# Interface Edits in a Minibinder Against a Methanobrevibacter Protein

The target is the dinitrogenase iron-molybdenum cofactor biosynthesis domain-containing protein from Methanobrevibacter.

Target sequence: MSYKVAIASNDGVNVNEHFGRAEKFLIYEIHEDETYELLETRKANASCVGDGNNGNQRNKVIKLIFDVQVVLVANVGPGAIDDLINNDIKPYATSFTIENALNELIKIDNG

Starting binder sequence: NNYDPARDRRFKRELKDFLMRLQSPTPAELARLERSFRRFSREFRRVARRGGPSKRNRNLFRYVQHQARFAAAALAQ

A model of the two together, with the target as the first chain:
Amino acid sequence: MSYKVAIASNDGVNVNEHFGRAEKFLIYEIHEDETYELLETRKANASCVGDGNNGNQRNKVIKLIFDVQVVLVANVGPGAIDDLINNDIKPYATSFTIENALNELIKIDNG
Amino acid sequence: NNYDPARDRRFKRELKDFLMRLQSPTPAELARLERSFRRFSREFRRVARRGGPSKRNRNLFRYVQHQARFAAAALAQ
Repeated sequence: MSYKVAIASNDGVNVNEHFGRAEKFLIYEIHEDETYELLETRKANASCVGDGNNGNQRNKVIKLIFDVQVVLVANVGPGAIDDLINNDIKPYATSFTIENALNELIKIDNG
Repeated sequence: NNYDPARDRRFKRELKDFLMRLQSPTPAELARLERSFRRFSREFRRVARRGGPSKRNRNLFRYVQHQARFAAAALAQ
């Protein structure tokens, strides 16, 4: 069974954006055989960027990634944690490269 | 079902506090947080054997464990 991971990244290499201020999310699929691939990039609406701690902004971002099971971010506030968990999305904060973060996530899921 | 709303609200507050503090801890902070979480975990698991914590708090407990692993891995690199 595969699942989707959203990654808050502005450079495509590092997990480096705050959940509420990310301009885009890279969507990866994780497979049962522990491989992964980039599926697409989802861009936040330009009118939503710039107020990263607003509840309306959090709701718009959650809608953007409604179908993922995990979101990887540089950091996340307590209100966003509540909102994400209430929508069955697991937030993890990390400063890893995307590759290292995905590999760590796979280790966590397997063990 | 041994659900206790006041205890469950306390568990939620403590679990959320762990999540926040585990985002970028120093090594000393991580060591303290891990000790504190082990103590919390003993209580949480004791209550869980009696069916006490909500499903959401059981999920949140797992998320804290996973965030701690991310934090430990980051300090190891």

All structures and binding outcomes described here are predicted by computation rather than measured in a laboratory.

## Trial 1: M20S/A73R

M20S/A73R is predicted to lose to the starting design, which remains the baseline, the best design so far. The binder's Met20, on helix 1, lies against the target's Gly77, Pro78 and Ile81, while its Ala73, on helix 3, meets target Phe96 and Glu104. Serine removes nonpolar surface and arginine adds bulk, so either could be responsible, but the variant cannot be placed reliably enough to read its contacts.

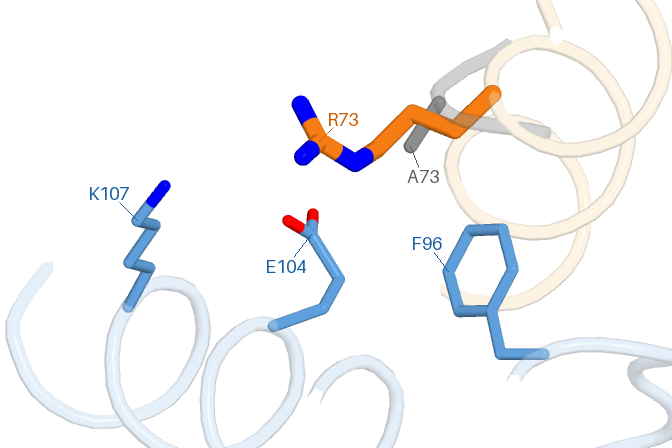
A73R near target Phe96, Glu104 and Lys107, with the old side chain gray, the new one orange and target residues blue. In every panel, a dashed line is a polar contact in that particular model; the description keeps to bonds found in a majority of the models.

## Trial 2: R56L/R62F

Between the baseline and R56L/R62F, the predictions favor neither, and the baseline stands. On binder helix 3, Arg56 hydrogen-bonds to target Asn86, whereas leucine only grazes target Ile85. Binder position 62 has no lasting contact as either arginine or phenylalanine. The lost hydrogen bond appears dispensable here.

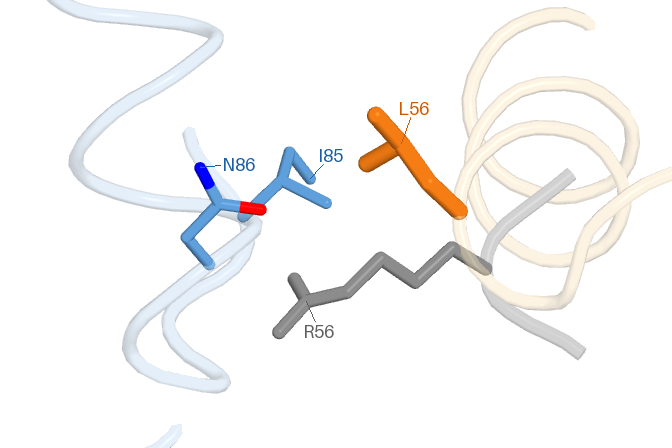
R56L beside target Ile85 and Asn86.

## Trial 3: K12R

The K12R variant's predicted affinity stays about level with the baseline, and the edit is not kept. Lys12, on binder helix 1, only brushes target Asp82, and arginine finds no stable partner. The bond from binder Arg56 to target Asn86 also disappears, again without evident cost.

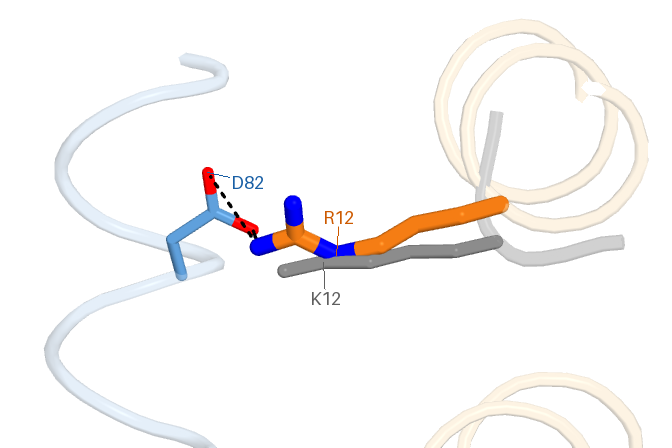
K12R near target Asp82.

## Trial 4: M20F

In mutant M20F, modelled binding is preserved, and the baseline is unchanged. Phenylalanine retains methionine's contacts with the target's Gly77 and Pro78, where a loop enters a helix, but misses its Ile81. This site seems to accept either large hydrophobic side chain.

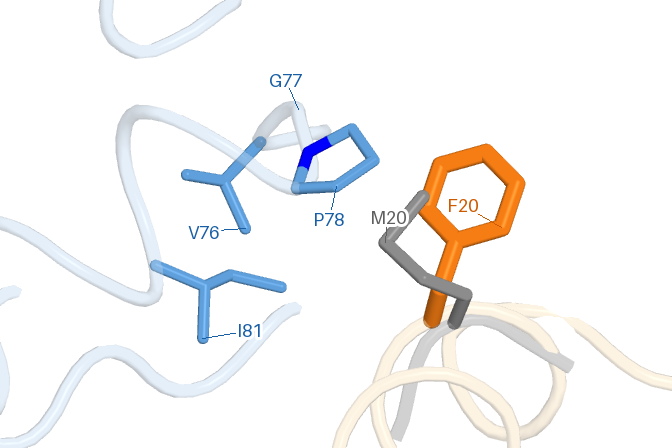
M20F with target Val76, Gly77, Pro78 and Ile81.

## Trial 5: R69T

R69T can be called neutral for predicted binding and is set aside. Arg69, on binder helix 3, hydrogen-bonds to the backbone of target Lys107 and rests against target Ile108. Threonine keeps only the latter contact, suggesting that the bond adds little.

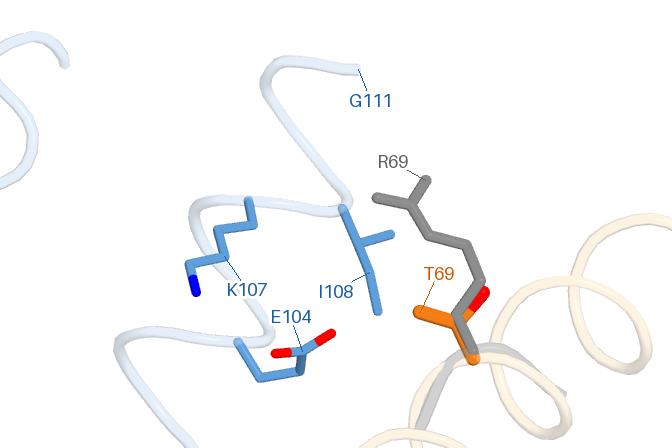
R69T with target Glu104, Lys107, Ile108 and Gly111.

## Trial 6: R56H/Y63A

Of the baseline and R56H/Y63A, the variant is by far the better predicted binder, and both edits are carried forward. Binder His56 keeps the hydrogen bond to target Asn86 and adds packing against Asp82 and Ile85 on the same target helix. Binder Tyr63 lies against target Ile85 and Lys90, whereas alanine only skims target Ile85 and Tyr92.

Elsewhere, binder Lys16 gains contact with target Pro78, and target Asp88 acquires a salt bridge from binder Lys55 and a hydrogen bond from binder Asn59. Smaller side chains may let helix 3 settle more closely, although neither edit can be credited alone.

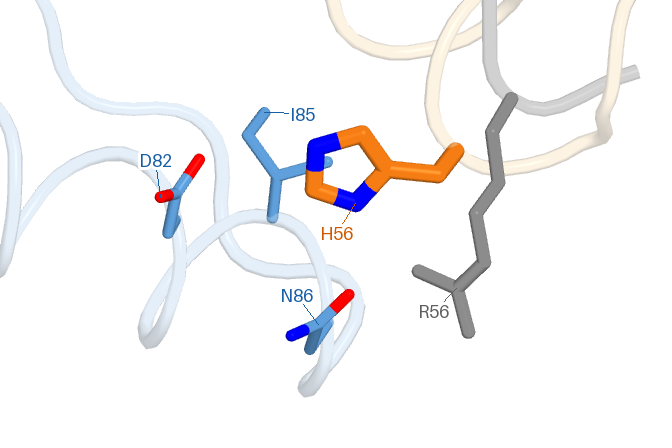
R56H beside target Asp82, Ile85 and Asn86.

## Trial 7: K16E/Q23F

The K16E/Q23F variant's computed affinity sinks far below the baseline, and the pair is discarded. On binder helix 1, Lys16 forms a salt bridge with target Asp82; glutamate instead brings two negative charges together. Replacing binder Gln23 exchanges a hydrogen bond to the backbone of target Val76 for packing, and binder Met20 loses target Gly77. Charge repulsion is a plausible cause, but this trial does not separate the edits.

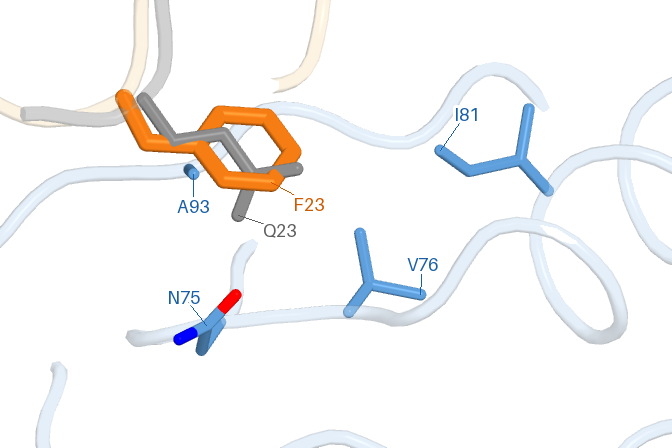
Q23F with target Asn75, Val76, Ile81 and Ala93.

## Trial 8: R62E

In mutant R62E, predicted binding is enhanced, and the edit joins the baseline. Before the change, binder Arg62 lies against target Lys90, pairing two positive side chains. Glutamate maintains the contact and adds a salt bridge, so charge complementarity probably explains the gain.

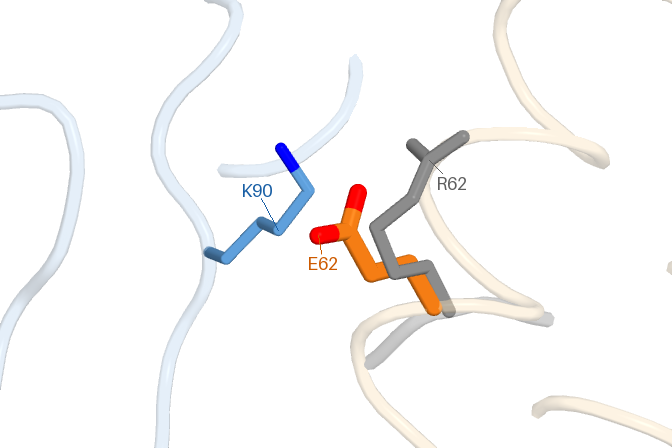
R62E beside target Lys90.

## Trial 9: N59Q/A73Y

N59Q/A73Y loses heavily in predicted binding and is rejected. Binder Gln59, like asparagine, touches target Ile85 and hydrogen-bonds to target Asp88. Binder Tyr73, like alanine, meets target Phe96 and Glu104. However, binder Phe70 loses target Ala101, and binder Gln77 loses target Phe96. The tyrosine may crowd the end of helix 3, although the longer glutamine could also contribute.

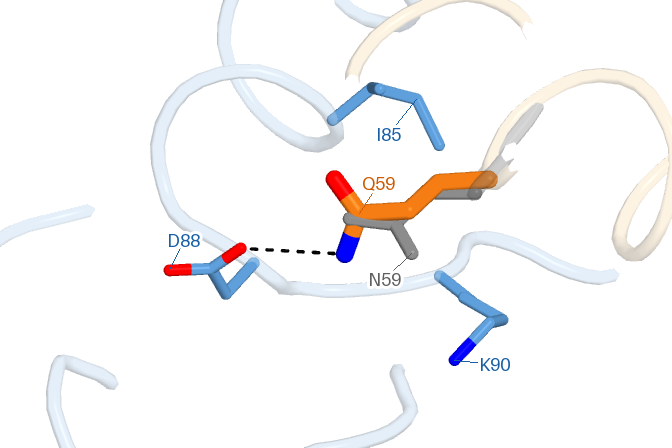
N59Q with target Ile85, Asp88 and Lys90.

## Trial 10: N59T

Of the baseline and N59T, neither is expected to bind appreciably better, so the binder keeps Asn59. Threonine gives up the hydrogen bond to target Asp88 but retains target Ile85 and reaches target Lys90. The added packing may offset the lost bond.

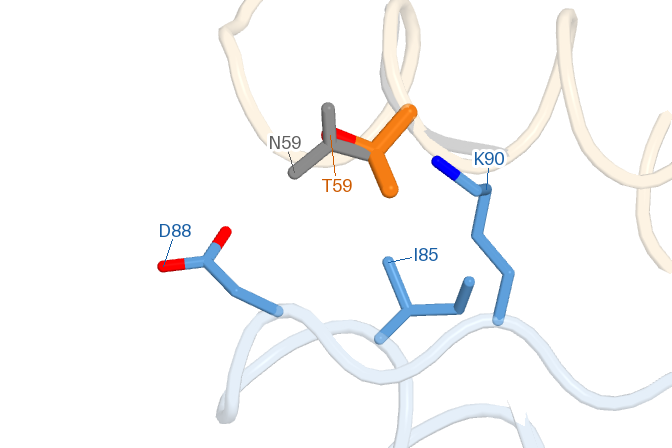
N59T with target Ile85, Asp88 and Lys90.

## Trial 11: N59F/H66F

The N59F/H66F variant's predicted affinity falls far below the baseline, which is retained. Binder Phe59 spreads over target Ile85, Asp88, Ile89 and Lys90. Further along helix 3, binder Phe66 keeps histidine's contacts with target Tyr92 and Ile108 and adds target Leu105 and Asp109, while binder Arg69 gains a hydrogen bond to the backbone of target Ile108.

Despite this wider contact, the hydrogen bonds to target Asp88 and Tyr92 vanish. Nonpolar rings may shield the target's aspartates from water without offering a polar partner, but each edit's share is unresolved.

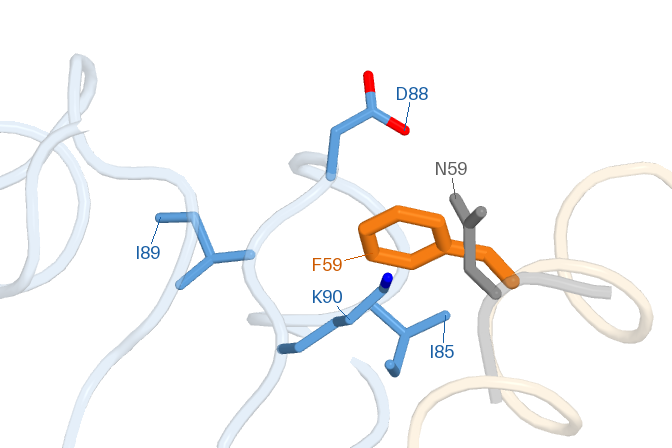
N59F with target Ile85, Asp88, Ile89 and Lys90.

## Trial 12: Q23L/N59E

In mutant Q23L/N59E, modelled binding is greatly diminished, and neither edit is kept. Binder Leu23 touches target Val76 and Ala93 without glutamine's hydrogen bond. Binder Glu59 replaces the bond to target Asp88 with a nearby negative charge, and binder Leu60 loses target Ile85. Repulsion is a reasonable explanation, though a cost from leucine cannot be excluded.

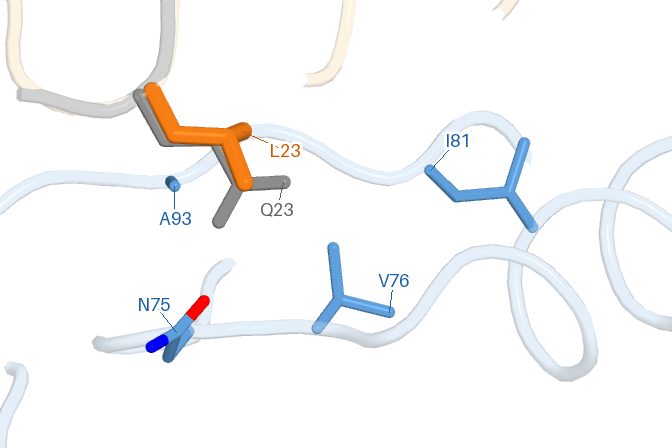
Q23L with target Asn75, Val76, Ile81 and Ala93.

## Trial 13: F70L

F70L counts as neutral for predicted binding, and the baseline stands. Phe70, on binder helix 3, spans the target's Tyr92, Thr94, Phe96, Ala101, Glu104, Leu105 and Ile108. Leucine reaches only Tyr92, Glu104 and Ile108 of this patch, and binder His66 loses its hydrogen bond to target Tyr92. The contacts do not explain why these losses are tolerated.

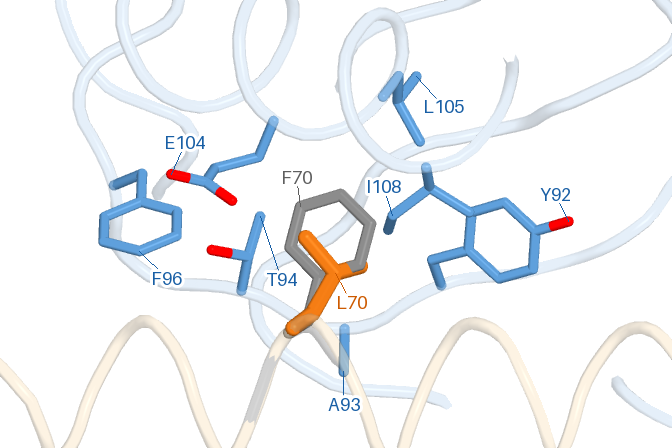
F70L with target Tyr92, Ala93, Thr94, Phe96, Glu104, Leu105 and Ile108.

## Trial 14: Q23W

Between the baseline and Q23W, the baseline is much the better predicted binder and is kept. Tryptophan contacts target Asn75, Val76 and Ala93 but lacks glutamine's bond to the Val76 backbone. Binder Met20 loses target Gly77, and the binder's terminal Gln77 loses target Phe96, suggesting that the bulky indole disturbs how the whole binder sits.

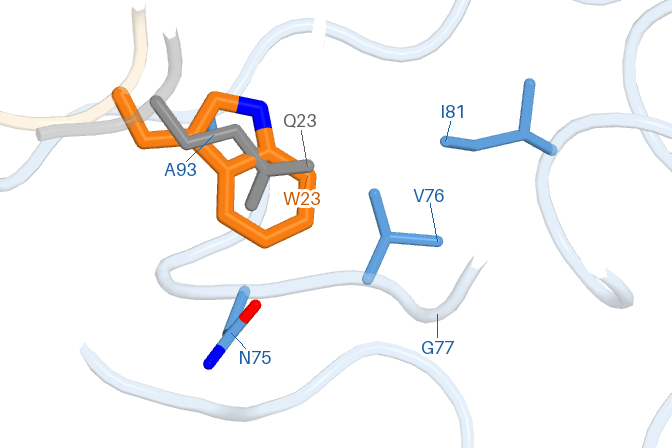
Q23W with target Asn75, Val76, Gly77, Ile81 and Ala93.

## Trial 15: L60Y/R69K

The L60Y/R69K variant's expected affinity drops below the baseline, and the pair is set aside. On binder helix 3, Tyr60 keeps leucine's contact with target Ile85, adds target Ile81 and hydrogen-bonds to target Asp82, while binder His56 loses its contact with that aspartate. Binder Lys69, like arginine, touches target Ile108. Tyrosine may compete with His56 for space, but the edits are not tested separately.

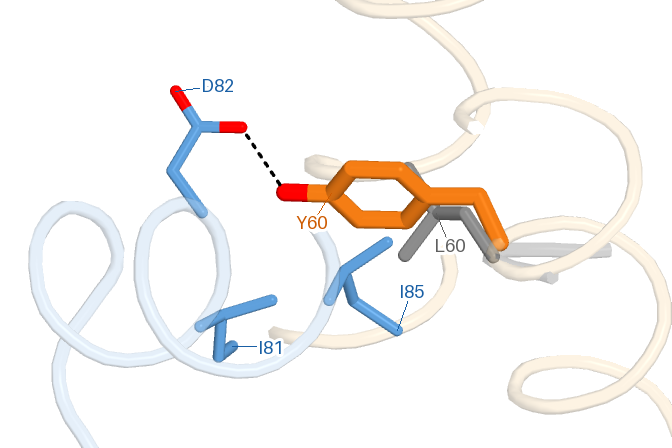
L60Y with target Ile81, Asp82 and Ile85.

## Trial 16: Q23F

In mutant Q23F, predicted binding is preserved, and the binder retains Gln23. Phenylalanine rests against target Val76 and Ala93 without the backbone hydrogen bond. Binder Lys16 shifts from target Pro78 to Ile81, and binder Met20 loses target Gly77. The bond thus appears replaceable, which points to size as tryptophan's problem. It also implicates K16E in trial 7, although that baseline lacks R62E.

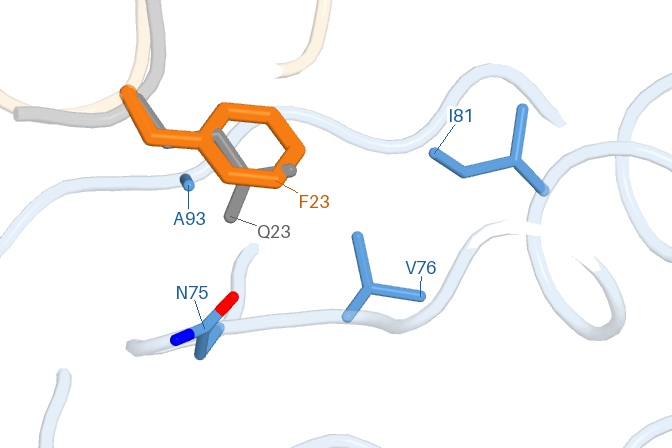
Q23F beside target Asn75, Val76, Ile81 and Ala93.

## The best design and what the predictions favor

The best design carries R56H/R62E/Y63A. Its interface is modelled with confidence, and it is predicted to bind far better than the starting design.

Final binder sequence: NNYDPARDRRFKRELKDFLMRLQSPTPAELARLERSFRRFSREFRRVARRGGPSKHNRNLFEAVQHQARFAAAALAQ

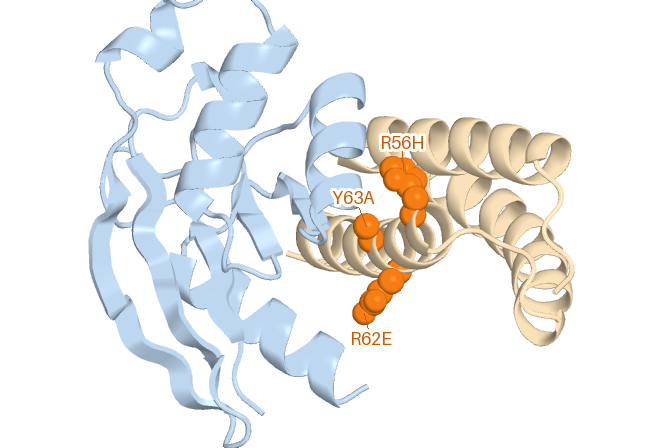
The whole final complex, with the target pale blue, the binder pale orange and the side chains changed by R56H/R62E/Y63A as orange spheres.

The predictions favor complementary charges: binder Lys12 and Lys16 against target Asp82, binder Lys55 against target Asp88, and binder Glu62 against target Lys90. Around target Ile85, they favor binder His56 together with a small Ala63, leucine at 60, and a compact, neutral polar residue, asparagine or threonine, at 59.

Hydrophobic packing comes from binder Leu19 and methionine or phenylalanine at 20, near target Pro78 and Ile81, and from phenylalanine or leucine at binder position 70, against target Tyr92 and Ile108. Binder position 23 accepts glutamine or phenylalanine. Binder His66 and Gln67 hydrogen-bond to target Tyr92 and the Ala93 backbone respectively, while binder Ala73 and Ala74 lie against target Phe96.

The predictions disfavor tryptophan at binder position 23. On the less direct evidence of paired edits, they also disfavor acidic residues facing target Asp82 or Asp88, and bulky replacements at binder positions 59, 60, 66 and 73, even where these add contacts.